Scientist: The target is the transcription activator effector binding protein from Eubacteriales, or possibly one domain of it.

Target sequence: MEYEIVNITEKLLVGVGARTNNQSPNVTQIIGGLWQQLFGENLYLTMNQKKDDTTICLYDHYEADWTGDYDVTIGCEVNTIEGNEAYIVKHIQAGRYAKFILKGDMNQVVPMFWNKLWQMKELKRSYKSDFEHYINNDVQNSEIHMYISIE

Starting minibinder: DDDDDDKILKLNITLKINGKTYELEGTLDIEKFIFTIKNKDGRVLAEVSNGKVFRNEELSDLTDDEFKLFLFAAYQAIQTAYRLRFRKR

Predicted complex (target, then binder):
């Protein structure tokens, strides 16, 4: 699976979020619930000064690695905190990332990505922040940029 | 070596779009890559299969953009369960 090493600048994200871990019996309901909350309660439509209409799912504040607690935040990049008092505010850390570009049917490309990422032992993940940038909302013809923080 | 009972993911999904609440059952067949949304009566409202999208006329009050968001939000909710299986390993 091909990737590009990139340096990104800090991003301002507002959204909905929770703290959880992969061993929690309700982790699926928690994270899936954030997606339902964002789109089902008009929160996506009412964000002030969104940079664009794309969505981001951010994982950060890892206790250790994928085995421990982390924050998950689902939302949009914005130009200002002002007028966004109903949301959780996050600063996506500037730094080095492995960027993967997924294109195609979301049902196929996203599971394939996660399965292949687990096999990439050479990738020195730092667990500072990882995020999924959903460029469009077209499930059939998705473009998704996965950013994995690295040392 | 074979773990066939994990091929179908199911999740109850609640969405509120345009002031209407939808109580849904989503299923994802991870071997065939078929994603299906049913209402509480078991009627298929939407399905993504083999690069094709089915939309039941019961969703005709949604705009095309609202339907895309409906499908995207429901899919993200259920795909979380599939994605997390790989993050545990």
């Amino acid at each position: 699976m091909e990737y590009e090493i990139v340096n990104i600048t800090e991003k301002l994200l507002v959204g909905v979020g929770a703290r959880t871990n992969n061993q929690s019996p309700n982790v699926t309901q928690i994270i899936g619930g954030l997606w339902q909350q964002l789109f089902g309660e008009n929160l996506y439509l009412t964000m002030n000064q969104k940079k664009d209409d794309t969505t981001i799912c951010l994982y950060d504040h890892y206790e250790a690695d994928w085995t421990g607690d982390y924050d998950v935040t689902i939302g949009c990049e914005v130009n200002t905190i002002e007028g966004n008092e109903a949301y959780i505010v996050k600063h996506i850390q500037a730094g080095r990332y492995a960027k993967f570009i997924l294109k195609g049917d979301m049902n196929q490309v996203v599971p394939m990505f996660w399965n292949k990422l687990w096999q990439m032992k050479e990738l020195k993940r730092s667990y500072k922040s990882d995020f999924e940038h959903y460029i469009n909302n077209d499930v059939q013809n998705s473009e998704i940029h996965m950013y994995i923080s690295i040392e | 070596d074979d773990d066939d009972d994990d091929k179908i993911l199911k999740l109850n999904i609640t969405l509120k779009i345009n002031g209407k609440t939808y109580e849904l059952e989503g299923t994802l067949d991870i071997e065939k890559f078929i994603f299906t949304i049913k209402n509480k009566d078991g009627r298929v409202l939407a399905e993504v299969s083999n690069g094709k999208v089915f939309r039941n006329e019961e969703l005709s009050d949604l705009t095309d953009d609202e339907f895309k968001l409906f499908l995207f939000a429901a899919y993200q909710a259920i795909q979380t369960a599939y994605r997390l299986r790989f993050r545990k390993r």

Colleague: Every structure and binding effect we discuss is computed, not measured.

Scientist: What does L69A/F72A/R89K do? Binder L69 rests on target F39, F72 nestles among target W35, F39, M106, Y134 and N137, and R89 grazes target W66 and W118.

Colleague: The modelled interaction gets much weaker, and no reliable bound structure emerges. The alanines probably leave a hydrophobic patch unfilled, though the mutations can't be judged separately.

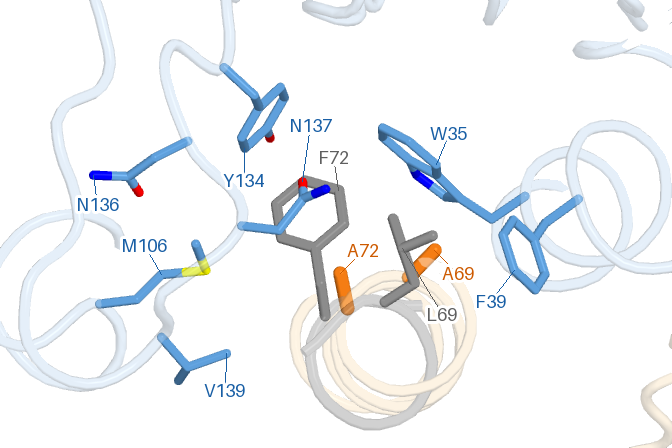
F72A and L69A near target W35, F39 and M106, with old side chains gray, new ones orange and target residues blue. Each close-up shows one of several predicted models, with close polar atoms joined by dashes; only those that persist from model to model count as bonds in the text.

Scientist: Back on the starting design, what about F33N/Y75F/R83F? F33 lies against target N107 and Q108. Y75 contacts target M106 and hydrogen-bonds to N107's backbone, while R83 touches target W114 and forms a salt bridge with E132.

Colleague: This is predicted to strengthen binding and becomes the running best. N33 hydrogen-bonds to target D105 and N107, F75 adds target V139, and F83 meets target M106, V110 and P111. Polar pairing and extra nonpolar contact may together outweigh the lost salt bridge.

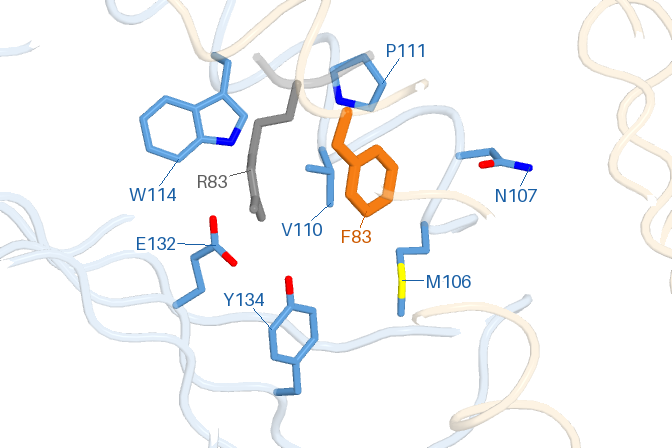
R83F with target M106, V110, P111, W114 and E132.

Scientist: And F72L/F75K/F86V? F72 sits by target W35 and F39, F75 covers target M106, N107 and V139, and F86 touches target P111.

Colleague: Expect a much weaker binder, with no dependable placement on the target. Losing aromatic bulk while putting a charge beside nonpolar side chains is a plausible cause.

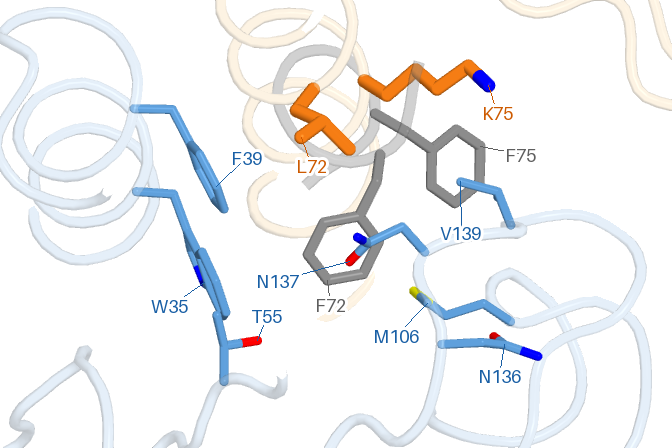
F72L and F75K beside target W35, F39, M106 and V139.

Scientist: How does L15Y/R87S/K88M fare? L15 skims target F39 and G40, R87 hydrogen-bonds to target Y59 and touches W114, and K88 meets target N22.

Colleague: Predicted binding is essentially unchanged, so the running best stays. Y15 settles onto target F39 and G40, and M88 adds target W118, but S87 loses the arginine's contacts. Gains and losses may cancel.

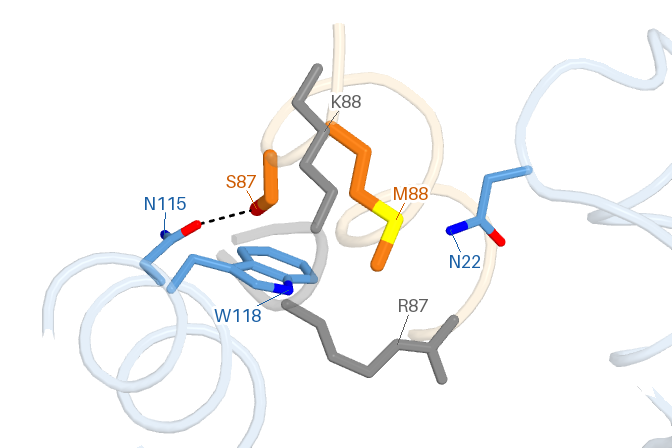
R87S and K88M near target N22, N115 and W118, with the old binder laid onto the new pose.

Scientist: What about K52T/F72N/K88I? K52 brushes target Q140, F72 occupies the patch around target W35, and K88 touches target N22.

Colleague: It is predicted to weaken binding sharply, leaving the complex uncertain. I suspect N72, a small polar amide facing largely hydrophobic neighbours, but it isn't isolated.

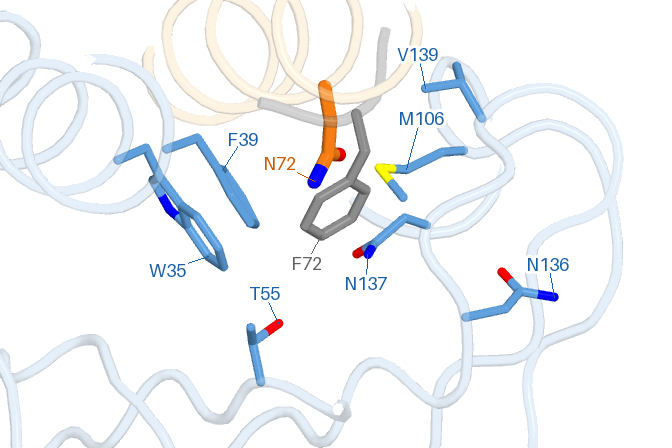
F72N among target W35, F39, M106 and V139.

Scientist: Take L15I/F86E/R89M. L15 is just within reach of target F39 and G40, F86 leans on target P111, and R89 grazes target W66, N115 and W118.

Colleague: The modelled interaction gets weaker. I15 remains peripheral, and neither E86 nor M89 keeps a lasting contact. Glutamate is probably a poor substitute for a ring lying against proline.

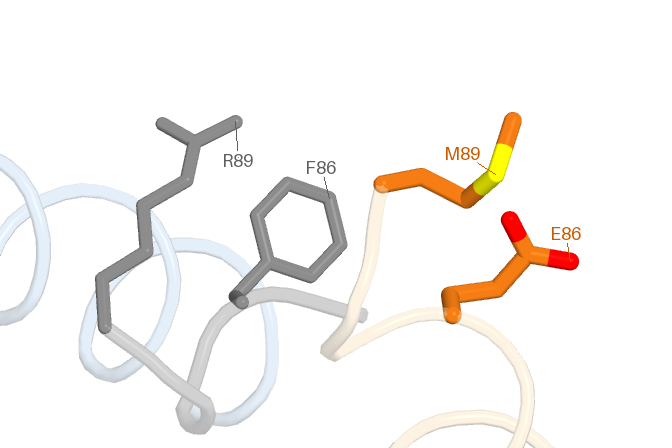
R89M and F86E, with the old binder laid onto the new pose and no target residue close enough to draw.

Scientist: And I13L/A77L/Q79M? I13 grazes target Q36, A77 rests on it, and Q79 lightly touches target M106.

Colleague: That mutant is expected to be a weaker binder. L13 and L77 keep the same partner, M79 reaches target N107 and P111, and binder Y82 loses target N107. These contacts don't clearly explain the decline.

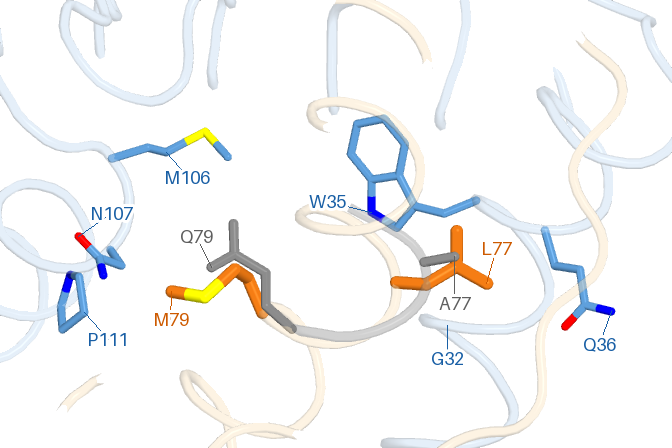
A77L and Q79M near target Q36, N107 and P111.

Scientist: What happens with A81L/F86Y/R87N/R89K? A81 sits on target T28, F86 on target P111, and R87 on target Y59 and W114. R89 skims target W66.

Colleague: Binding is predicted to weaken. L81 keeps target T28, but Y86 and K89 make only glancing contact and N87 none that lasts. Binder N33 also loses its hydrogen bonds to target D105 and N107, so the cost may be spread out.

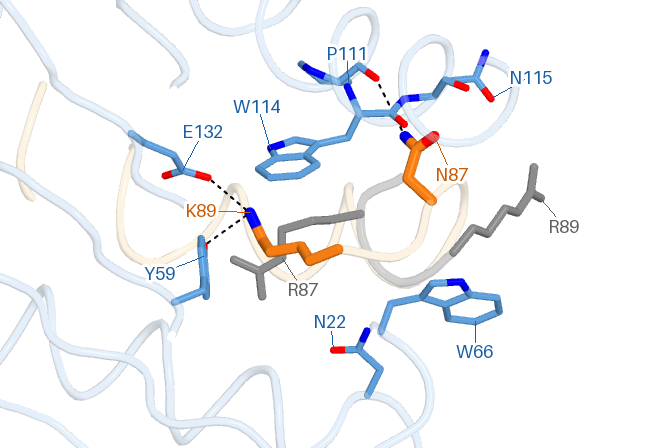
R87N and R89K near target Y59, W66 and W114.

Scientist: How about V53I/A73I/A77M/A81M? V53 just reaches target Q140, and the alanines face target F39, Q36 and T28, respectively.

Colleague: The modelled interaction gets stronger, giving a new running best. The binder shifts: I53 presses on target Q140, I73 spans target Q36 and F39, M77 covers target G32, and M81 stays on target T28. Larger side chains probably fill spare room, including the space above a glycine, which has no side chain.

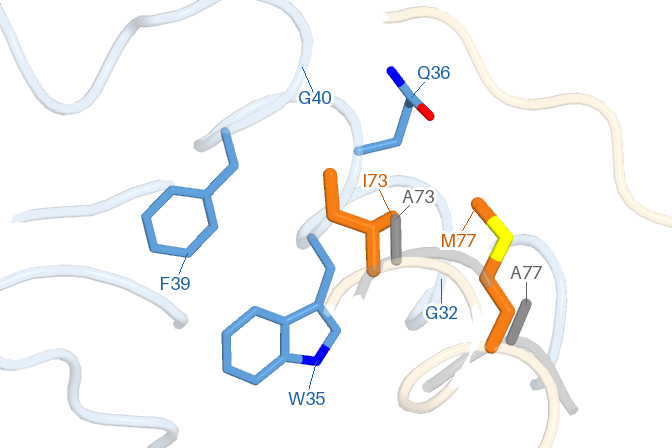
A73I and A77M along target G32, Q36 and F39, with the old binder laid onto the new pose.

Scientist: From there, what does I34R/K68Y/L69I/I73W do? I34 grazes target N107 and K68 target N137. L69 and I73 share target F39, with I73 also on Q36.

Colleague: It is expected to bind far more weakly, and no convincing complex forms. Tryptophan may be too bulky against the target helix, though the other mutations could contribute.

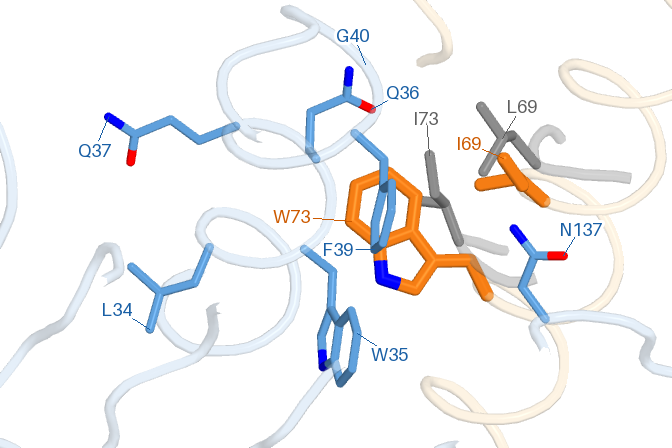
I73W and L69I near target Q36 and F39, with the mutant laid onto the earlier design's pose.

Scientist: And F72I/K88L? F72 contacts target W35, F39, M106, Y134, N137 and V139, while K88 has no regular partner.

Colleague: The predicted weakening is large. I72 keeps target F39, N137 and V139 but loses W35, M106 and Y134, while L88 only skims the surface. This suggests that hydrophobicity alone is insufficient at 72, and that the ring's reach matters.

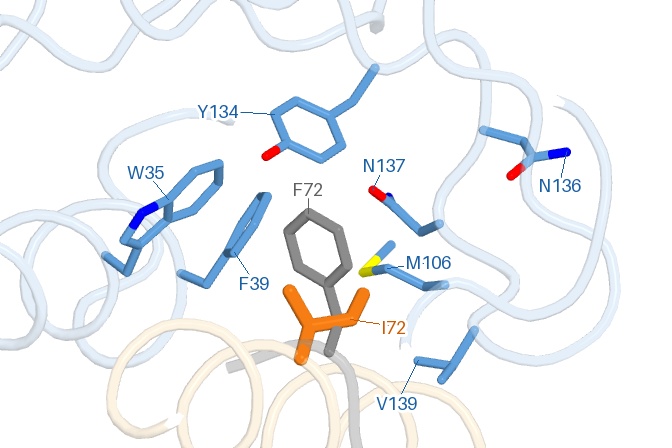
F72I with target W35, F39, M106 and Y134.

Scientist: What of E58K/M77A/M81L? E58 makes no lasting target contact, M77 covers target G32, and M81 touches target T28.

Colleague: A weaker binder is expected. K58 stays out of contact and L81 keeps target T28, but A77 merely brushes the target helix. Shortening 77 probably reopens a gap.

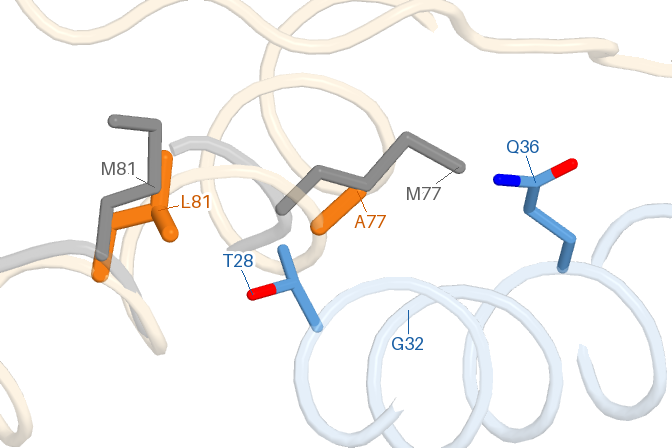
M77A and M81L facing target T28, G32 and Q36.

Scientist: Consider Y82A/F83R. Y82 lies on target P111, and F83 now lies on target W114.

Colleague: This pair is predicted to strengthen binding and is carried forward. A82 retains slight contact with target P111. The restored R83 lies against target Y59 and W114 and hydrogen-bonds to Y70, with a backbone bond to W118. Arginine suits aromatic surroundings, and the shifted pose or smaller neighbour may give it an opportunity it lacked initially.

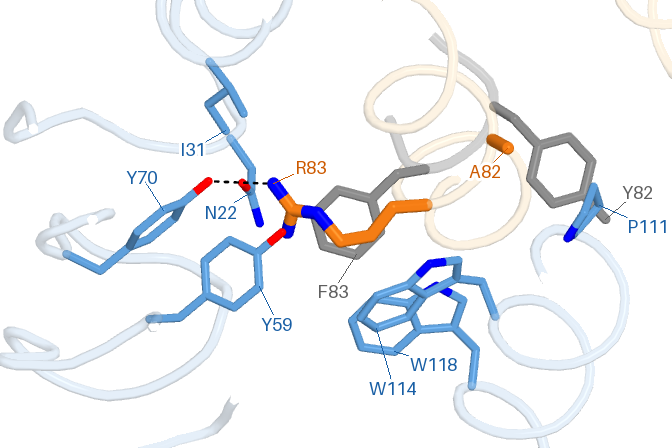
F83R and Y82A with target Y59, Y70, P111, W114 and W118.

Scientist: And I17V/L69F/M81S/F86Y? I17 skims target G40, while L69, M81 and F86 touch target F39, T28 and N115, respectively.

Colleague: The modelled interaction gets far weaker. V17 loses contact, but the others keep their partners. Hydrogen bonds from binder K16, N18 and N33 to target Q36, N42 and N107 disappear, hinting at poorer seating without identifying a culprit.

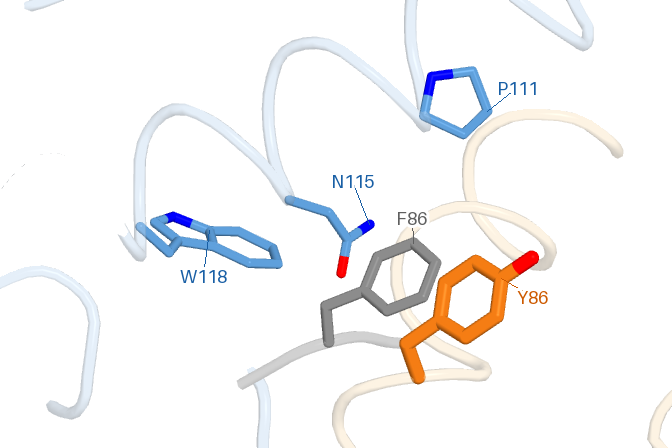
F86Y near target P111, N115 and W118.

Scientist: What about I30L/M77K/Q79A? I30 grazes target P111, M77 spans target G32 and Q36, and Q79 touches target V110 and hydrogen-bonds to W114 and Y134.

Colleague: It is expected to be a stronger binder and takes over as the running best. L30 sits more firmly on target P111, and K77 keeps methionine's partners, probably through its similarly long, unbranched chain. A79 loses contact, while binder N50 gains a backbone hydrogen bond to target D105. Q79's bonds appear dispensable here.

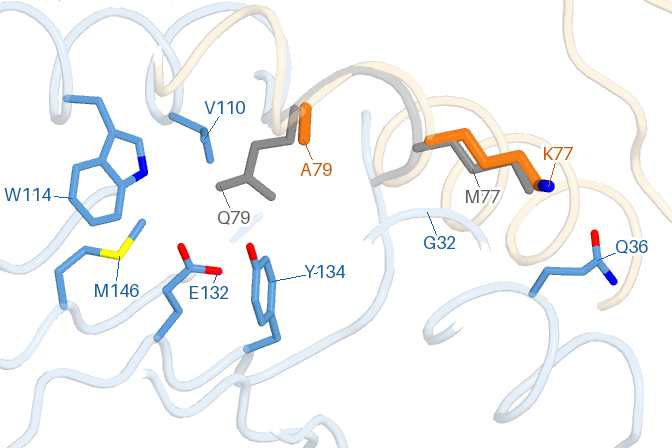
M77K and Q79A with target G32, Q36, W114 and Y134.

Scientist: How does K68R/F75Q/T80H compare? K68 brushes target N137 and D138, F75 covers target M106, N107 and V110, and T80 sits on target V27 and T28.

Colleague: It is predicted to weaken binding greatly. R68 and Q75 hydrogen-bond to target N137 and N107, respectively, and H80 adds target I31. However, binder N33 and V48 lose backbone bonds to target N107. The new contacts may not repay those losses and the missing ring at 75.

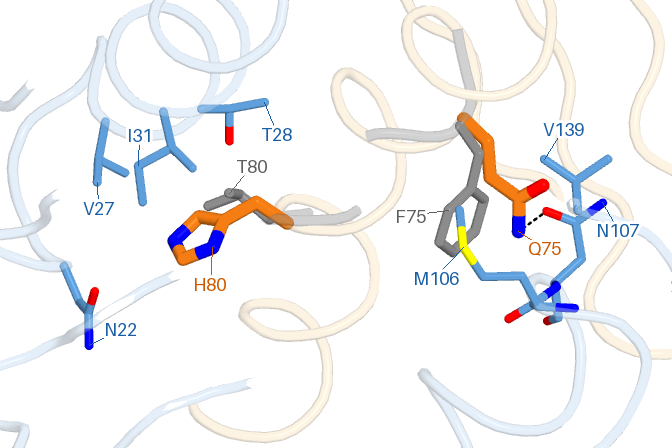
F75Q and T80H near target V27, T28, I31, M106 and N107.

Scientist: And F75W/R87Y? F75 has those same partners, while R87 lies against target W66 and W118 and hydrogen-bonds to N22's backbone.

Colleague: The modelled interaction holds about level, so neither mutation is kept. W75 adds target P111, V139 and a hydrogen bond to N107. Y87 keeps both target tryptophans and bonds to Q23. Other contacts slip, including binder G51's bond to target Q140, perhaps offsetting the gains.

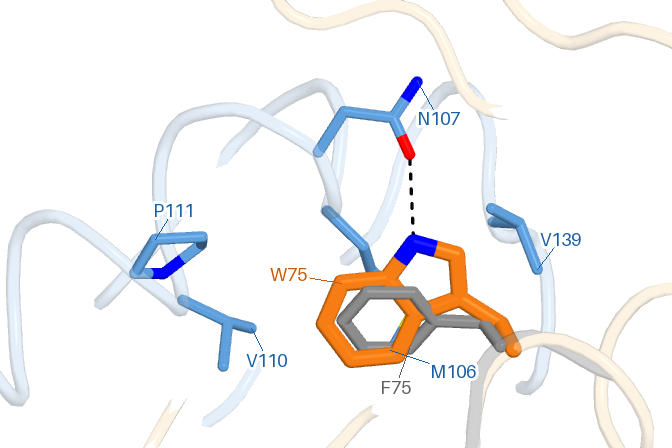
F75W against target M106, N107, V110, P111 and V139.

Scientist: What does Q76S/R87G do? Q76 touches target W35 and hydrogen-bonds to Y134, and R87 contacts target N22, W66 and W118.

Colleague: Predicted binding weakens. S76 keeps target W35 but loses Y134, and G87 has no stable partner. Lost reach is a likely reason, although serine at 87 is tolerated in an earlier mutant.

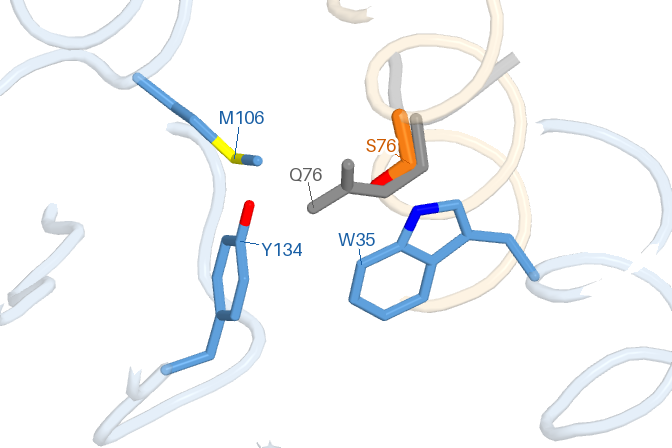
Q76S beside target W35, M106 and Y134.

Scientist: And L28M/F72M/R83Q/L84A? L28 touches target N107, F72 fills the patch by target W35, R83 engages target Y59, Y70 and W114, and L84 meets target N22.

Colleague: A much weaker binder is expected, with no trustworthy bound arrangement. Removing both the ring at 72 and the arginine at 83 probably undermines separate anchors.

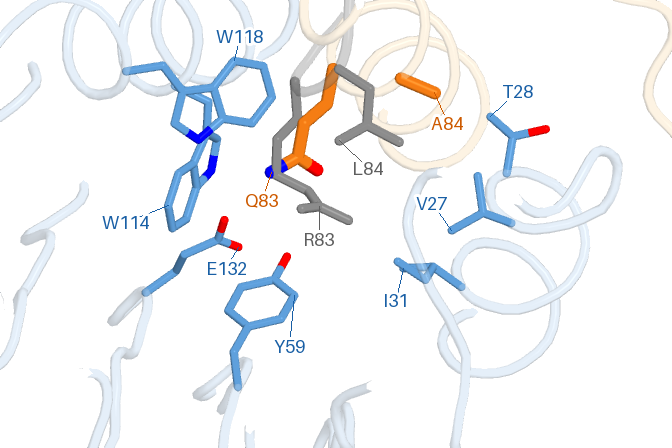
R83Q and L84A near target V27, Y59, W114 and W118.

Scientist: Which design is best overall?

Colleague: The one reached with I30L/M77K/Q79A. It carries I30L/F33N/V53I/A73I/Y75F/A77K/Q79A/A81M/Y82A relative to the start and is expected to be a much stronger binder, with a confidently modelled interface.

Final sequence: DDDDDDKILKLNITLKINGKTYELEGTLDLEKNIFTIKNKDGRVLAEVSNGKIFRNEELSDLTDDEFKLFLFIAFQKIATMARLRFRKR

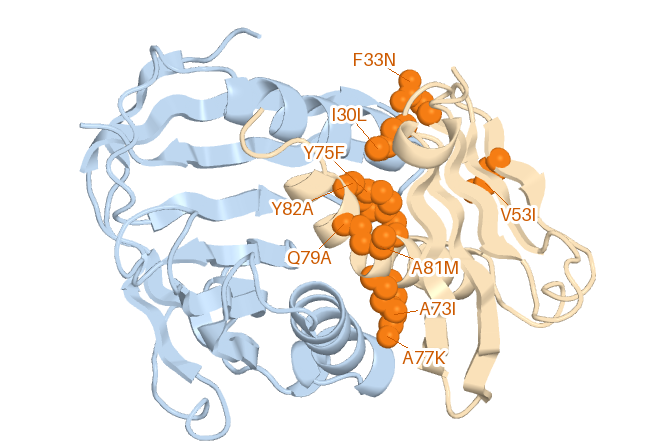
The final complex, with the target pale blue, the binder pale orange and side chains that differ from the start as orange spheres.

Scientist: So what does this target want from a binder?

Colleague: The predictions favor a binder helix with phenylalanine at 72, against target W35, F39, M106 and Y134, and an aromatic ring at 75, over target M106 and N107. Along the target helix bearing T28, G32 and Q36, they favor leucine at 69, isoleucine at 73 and long, unbranched side chains at 77 and 81. In the final pose, glutamine at 76 reaches target Y134, arginine at 83 engages target Y59, Y70 and W114, and alanine suffices at 79 and 82. Outside the binder's helix, L30 covers target P111, and backbone hydrogen bonds hold target D105, N107 and Q140.

The predictions argue against losing the ring at 72, placing lysine or glutamine at 75, or putting tryptophan at 73. Because the mutations come in groups, these preferences are inferences, best supported at 72, where every mutant that replaces phenylalanine is predicted to bind far more weakly.